The starting design is a 63-residue minibinder against a nuclear transport factor 2 family protein from Flavobacteriaceae, which it meets with an N-terminal loop and two helices.

Target sequence: MKKITSMLVAILCLSVISCKSQNTKNDPAMEKEIKDVVIAFAKAGEERNIAAYDELFHEDFRVIANRYPTPDKTSIIPAAGYIALITKGVIGGNKLEVKFNDIAIAEHSATVRAHFKDENGGGQLVTILLVKNQEDKWQMIADMATQIKK

Starting binder: MNFNIEDEEVLEMLAELMDMMEELANLDEDDEEERERLEEEIDEMMDEIARLMEEREREARQQ

Predicted structure:
Amino acid sequence: MKKITSMLVAILCLSVISCKSQNTKNDPAMEKEIKDVVIAFAKAGEERNIAAYDELFHEDFRVIANRYPTPDKTSIIPAAGYIALITKGVIGGNKLEVKFNDIAIAEHSATVRAHFKDENGGGQLVTILLVKNQEDKWQMIADMATQIKK
Amino acid sequence: MNFNIEDEEVLEMLAELMDMMEELANLDEDDEEERERLEEEIDEMMDEIARLMEEREREARQQ
């Protein structure tokens, strides 16, 4: 019966996945490279230094803001739109301190969870996806940001 | 990115702006006339939002 064969294959696949699920520590040099990209991203926004984004963004970079600006929206902002918002002064120009909460590295991809703290203790909780490009440089490909208030 | 905007009118204008950006991203690249028109509308909307935000900041300081 095809169903029995499919069930056995699924069980074997789950066993392999489970055995590979543990990884306890990042390479410190690679972790530093990733942190430096995220810090530079925050600094570029504070300074409205849009030229800095050329090195930091993957060509398909986007910002994702769920339930923003209204509760019924998921907003997806491509790199050009994000840069324009900074240029016009709609966003950016505020000092944000970066506190890293978690960094997970998987070969040529990484996930960063951080708090971009504003001067009032609020700011944004961010999940940032990074990829290592063909020139061996880490670039941001997604930034999912959630506003928090204090 | 600083999303610290609480003004309801500004937030609704931002929502409209996000719709226009999504529409622009979905246009075929050979729709050049429509692309240019929409880019101009987006630029004008951003200017309006910036002006409204400045006005709201001034009003808040007068309290």

The binder's loop lies against target strand residues including V63, Q124 and Q147. Helix 1 runs from the target's Y68 and P69 past I77 to L85, and helix 2 covers the target's L85, K88 and V90. All structures and binding effects here are computational predictions, with no experimental measurements behind them. Each step is compared with the reference, meaning the best design so far, and edits always refer to binder residues.

Step 1 is A15G, in helix 1, where the alanine rests against the target's P69 and K73. The edit is predicted to be harmless, with no gain either, so the reference stays. Glycine only grazes those residues, which suggests that the methyl group contributes little.

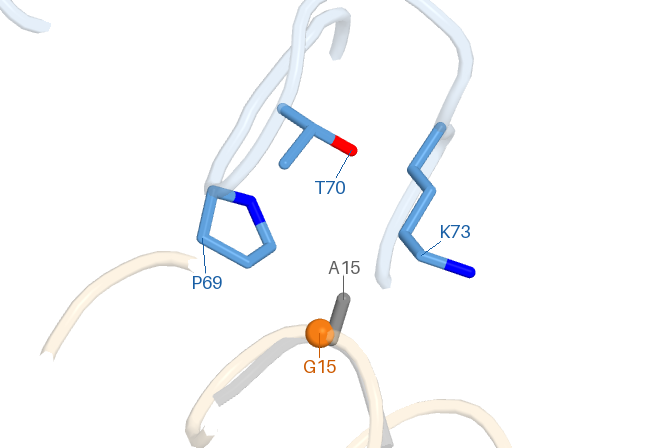
A15G beside target P69, T70 and K73, with the old side chain gray, the new one orange and target residues blue. Only one of the repeated predictions is pictured each time, with dashes for its possible hydrogen bonds; the text goes by what most predictions agree on, which may be fewer bonds.

Step 2 combines F3Y/L17M/M18Q. In the loop, F3 contacts target A65, Y68, A145 and Q147, with a backbone hydrogen bond to Q147. In helix 1, L17 skims target L85, and M18 lies across P69, S75 and I77. The predicted effect is negative. Y3 loses the Q147 bond, M17 settles against L85, and Q18 hydrogen-bonds to the target's I76 backbone but leaves P69 and I77. Giving up that nonpolar cover could be costly, though the edits cannot be separated here.

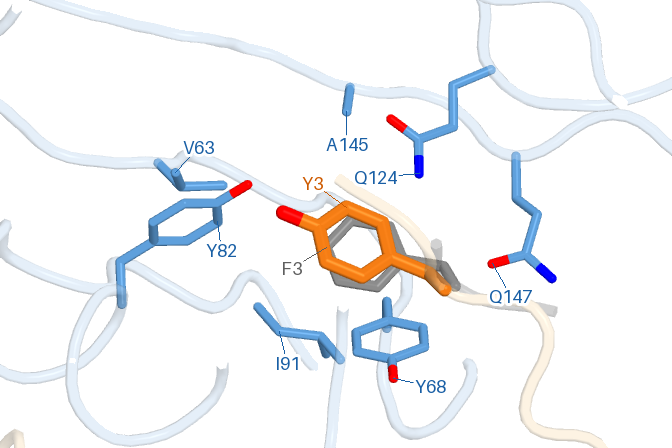
F3Y among target residues including Y68, I91, Q124 and Q147.

Step 3 tries A15M, replacing the alanine next to target P69 and K73. This is predicted to be harmful. Methionine touches P69 and T70, while the binder's loop loses its backbone bonds to target Q124 and Q147. The longer side chain may nudge the binder enough to disturb its N-terminus.

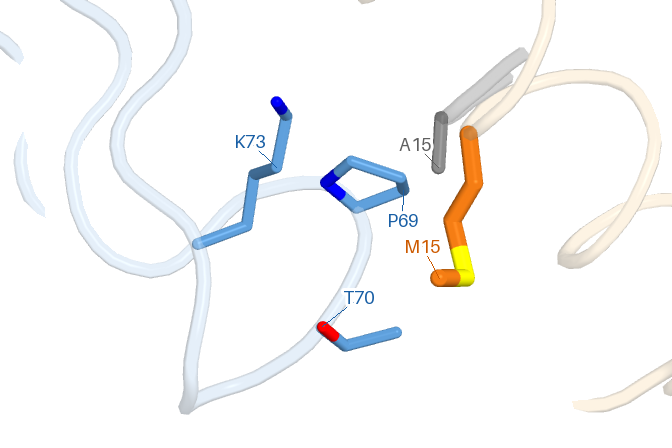
A15M with target P69, T70 and K73.

Step 4 makes I49S in helix 2, where isoleucine leans on target V90. Here the predicted effect is negative. Serine still reaches V90, but the pose moves, with binder M1 leaving target Y82 and F3 losing its Q147 bond. Isoleucine's nonpolar bulk probably helps hold the binder in position.

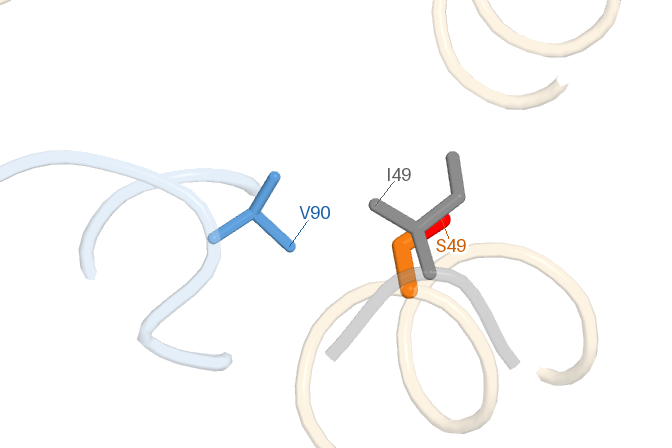
I49S next to target V90.

Step 5 is A50V, at a helix 2 alanine that only brushes target K88. It is predicted to be helpful and becomes the reference. Valine contacts target V90, as binder M46 now does too. A little more hydrocarbon seems to improve the fit around this nonpolar loop residue.

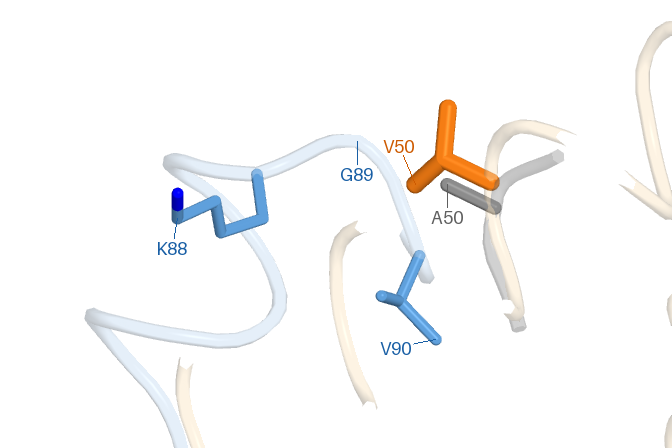
A50V with target K88, G89 and V90.

Step 6 puts A15E/L17M/D19E into helix 1. A15 sits against target P69 and K73, L17 is at the edge of L85, and D19 forms a salt bridge with K73. The predicted effect is strongly negative. No reliable binding arrangement emerges, so there are no contacts to interpret. A long, charged residue at position 15 is a plausible suspect given A15M, but it is not tested alone.

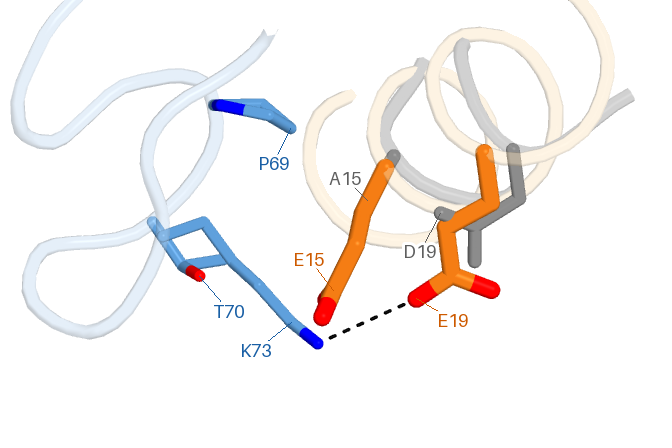
A15E and D19E near target P69, T70 and K73.

Step 7 is F3S, removing a ring that now contacts target Y68, I91 and Q147. The edit is predicted to be neutral, and the reference keeps F3. Serine hydrogen-bonds to target D118 instead. The loop may be adaptable enough to trade nonpolar contact for a polar one.

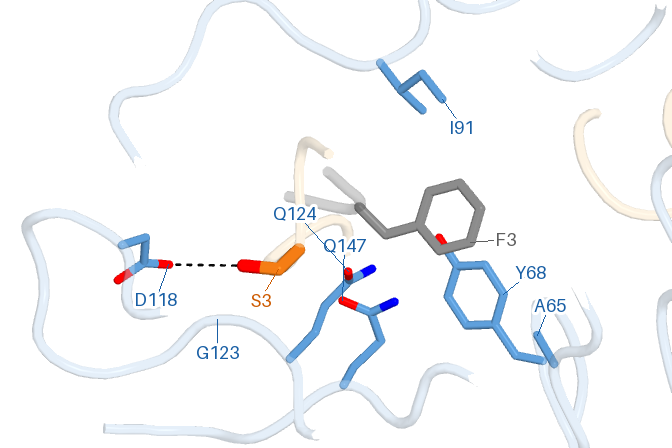
F3S with target residues including Y68, I91, D118 and Q147.

Step 8, D47Q, changes a helix 2 aspartate that is salt-bridged to target K88. The predicted effect is negative. Glutamine finds no lasting partner on the target, although binder V50 gains contact with G89. Losing the charge pair is the likely cost.

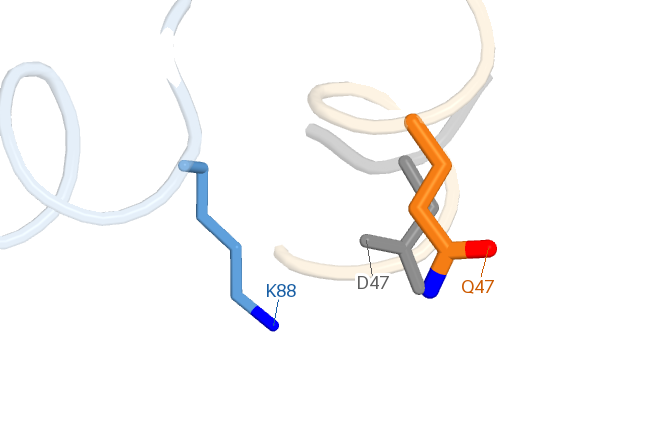
D47Q beside target K88.

Step 9 brings E12D/M21A/M46Y. In helix 1, E12 has no consistent target contact, while M21 covers target G81 and L85. In helix 2, M46 touches target A84, L85, K88 and V90. The set is predicted to be very harmful. D12 grazes T70, A21 loses the target, and Y46 keeps methionine's partners while binder V50 comes off V90. A gap at 21, crowding at 46, or both could be responsible.

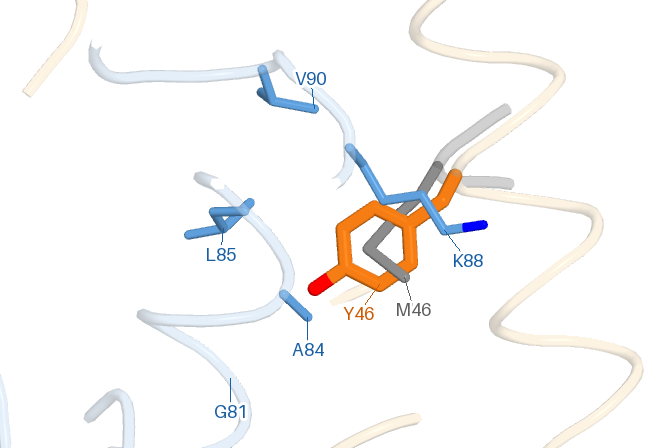
M46Y with target G81, A84, L85, K88 and V90.

Step 10 tests F3Y alone, at the ring contacting target Y68, I91 and Q147. It is predicted to make little difference and is not kept. Tyrosine lies against target Q124 instead, again suggesting an adaptable loop. This points toward L17M or M18Q as the trouble in step 2, although the reference has changed since then.

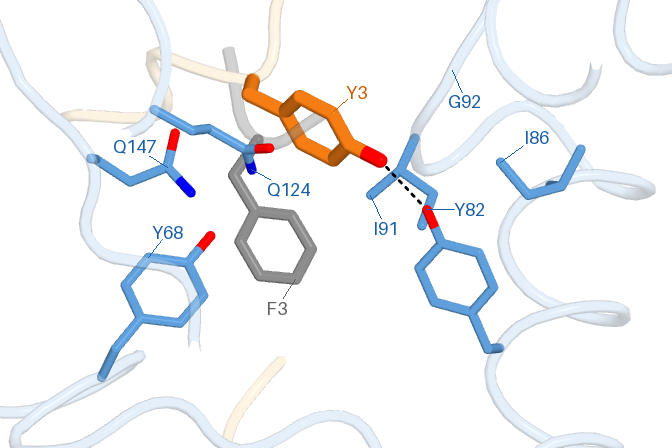
F3Y with target residues including Y68, Y82, I91 and Q124.

Step 11 is F3V/M46W/V50W. F3 meets target Y68, I91 and Q147, M46 spans A84, L85, K88 and V90, and V50 touches V90. The predicted effect is negative, and large. V3 only skims V90, W46 keeps the same partners, and W50 leaves V90 and just brushes K88. Binder M21 also loses L85, and D43 its salt bridge to K88. Tryptophans on neighbouring turns may be too bulky for helix 2 to sit properly.

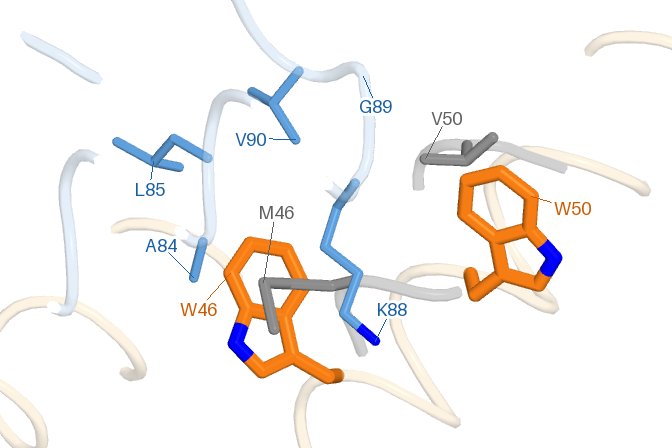
M46W and V50W with target A84, L85, K88, G89 and V90.

Step 12 makes M1G/N2M/M46E. M1 contacts target V63, Y82 and Q124, with a backbone bond to Q124. N2 lies by target G92 and L96, and M46 covers A84, L85, K88 and V90. Together the edits are predicted to be harmful. G1 loses the Q124 bond, M2 moves against target F41, Y82 and I91, and E46 retains only K88. Either the rearranged N-terminus or the reduced cover at 46 might explain it.

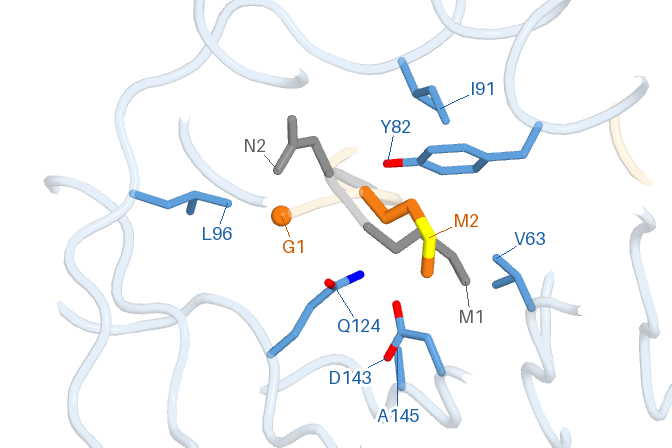
M1G and N2M with target residues including V63, Y82, I91 and Q124.

Step 13 is M53F, further along helix 2, where methionine touches target V90. The predicted effect is negative. Phenylalanine keeps no stable hold on the target, perhaps because a rigid ring cannot reach this loop as a flexible chain can.

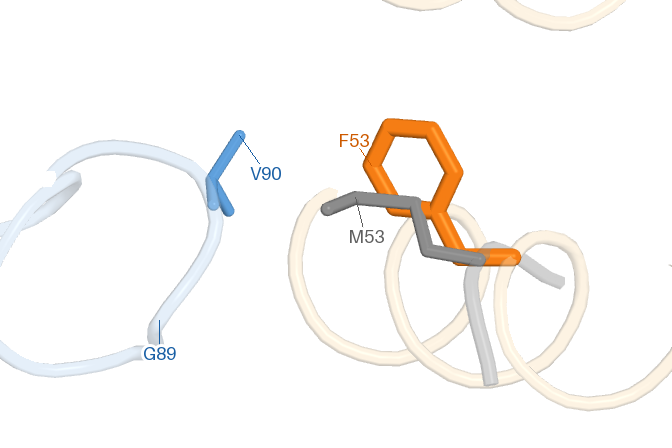
M53F near target G89 and V90.

Step 14 changes helix 1 with L14F/M18N/E22L. L14 rests on target Y68 and P69, M18 on P69 and I77, and E22 just reaches I76. The combination is predicted to be harmful. F14 extends to target L85 and V90, N18 keeps I77 and hydrogen-bonds to S75 but loses P69, and L22 remains marginal. As in step 2, an amide at 18 accompanies a setback, which hints at a nonpolar preference without isolating it.

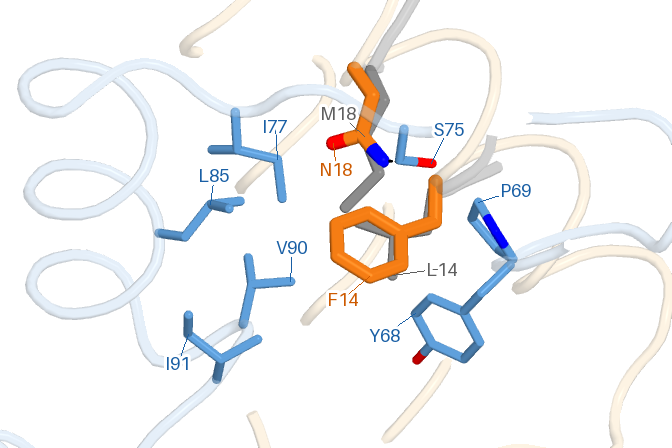
L14F and M18N with target residues including Y68, P69, S75, I77 and L85.

Step 15 is N2Q, lengthening the loop residue beside target G92 and L96. The predicted effect is positive, making this the new reference. Glutamine nestles among target G45, I91, G92 and N94, hydrogen-bonding to the G93 and N94 backbone and the N94 side chain, while its own backbone bonds to Y82. Binder F3 also gains target V63, Y82 and L85. The extra methylene probably brings the amide within reach of these polar partners and helps seat the loop.

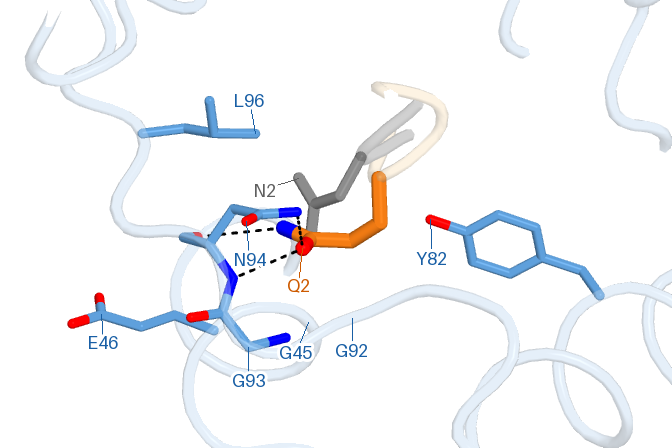
N2Q with target residues including G45, Y82, G92, G93 and N94.

Step 16, L52H, alters a helix 2 leucine with no persistent target contact. It is predicted to be harmless but brings no benefit, and is left out. Histidine also stays clear of the target, as expected for a position outside the interface.

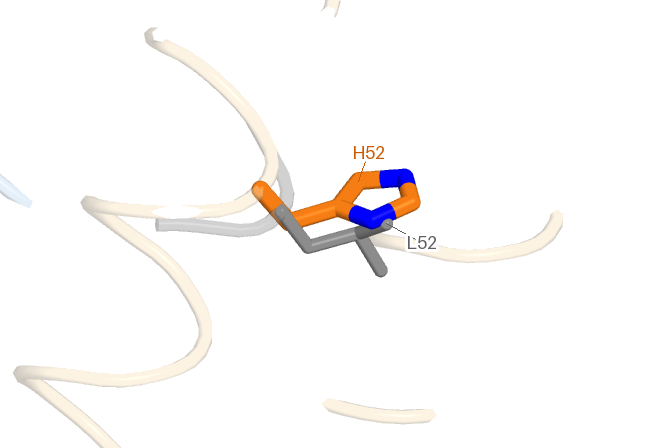
L52H, with no target residue close enough to be drawn.

Step 17 tries L17F, at the helix 1 leucine that skims target L85. The predicted effect is negative. The ring contacts target G81 and L85, but binder M21 loses L85, M46 loses V90, and D43 loses its salt bridge to K88. Phenylalanine seems to win its place by displacing useful neighbours.

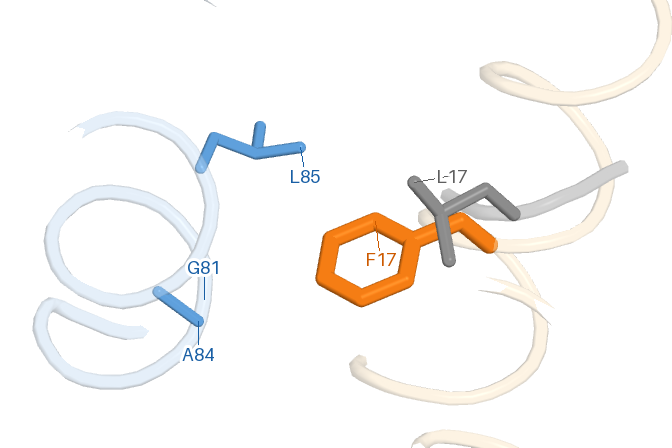
L17F with target G81, A84 and L85.

Step 18 combines M1S/M46E/M53K. M1 now contacts target V63, Y82, D143, M144 and A145 and keeps its backbone bond to Q124. M46 covers target A84, L85, K88 and V90, and M53 touches V90. The set is predicted to be helpful and is carried forward. S1 retains Y82 and the Q124 bond, E46 lies against K88 and V90, and K53 hydrogen-bonds to the G89 and V90 backbone, despite the like charge of target R48 nearby. Binder N4 gains a backbone bond to target Y68. The added hydrogen bonds may outweigh the lost methionine contacts, but no single edit can take the credit. M46E also appears in the unfavorable step 12, so its own contribution is unresolved.

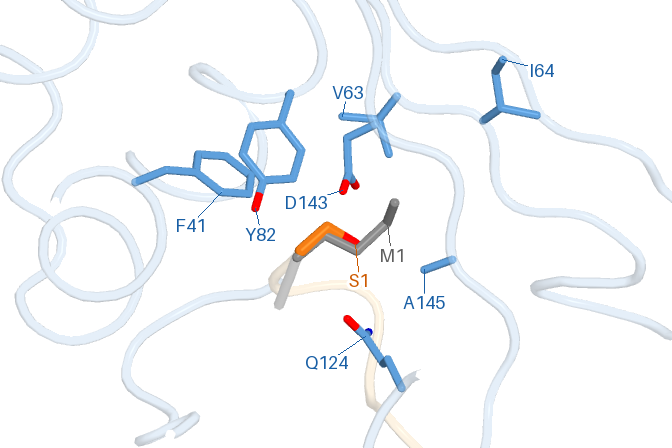
M1S with target residues including V63, Y82, Q124, D143 and A145.

That last design is the best overall. It carries M1S/N2Q/M46E/A50V/M53K and is predicted to be a large improvement on the start, with a confidently modelled interface.

Final binder: SQFNIEDEEVLEMLAELMDMMEELANLDEDDEEERERLEEEIDEMEDEIVRLKEEREREARQQ

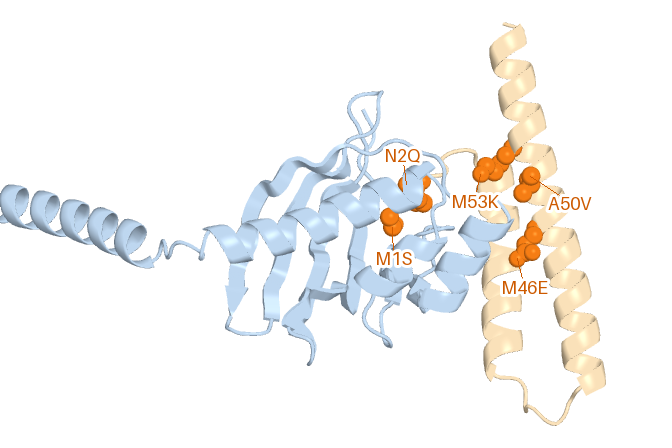
The whole final complex, with the target pale blue, the binder pale orange and side chains that differ from the start as orange spheres.

For this target, the predictions favor an N-terminal loop held by hydrogen bonds: glutamine at binder position 2 reaching target G93 and N94, and backbone bonds to target Y68, Y82, Q124 and Q147. Serine can serve at position 1. F3 is well surrounded in the final model, although serine and tyrosine are tolerated there before N2Q is introduced.

On helix 1, the favored designs keep nonpolar L11, L14, M18 and M21 over target Y68, P69, I77 and L85, with D19 paired to K73 and a small residue at 15. Only the preference at 15 is tested by single edits. On helix 2, the predictions favor moderate nonpolar side chains, I49 and V50, against the target's G89 and V90 loop. Aspartate beats glutamine at 47, although its salt bridge to K88 is absent from the final model. Glutamate at 46 and lysine at 53 are supported only as part of a set.

The predictions argue against methionine at 15, serine at 49 and phenylalanine at 17 or 53. More tentatively, since these come from combined edits, they also disfavor amides at 18, alanine at 21 and large aromatics at 46 or 50.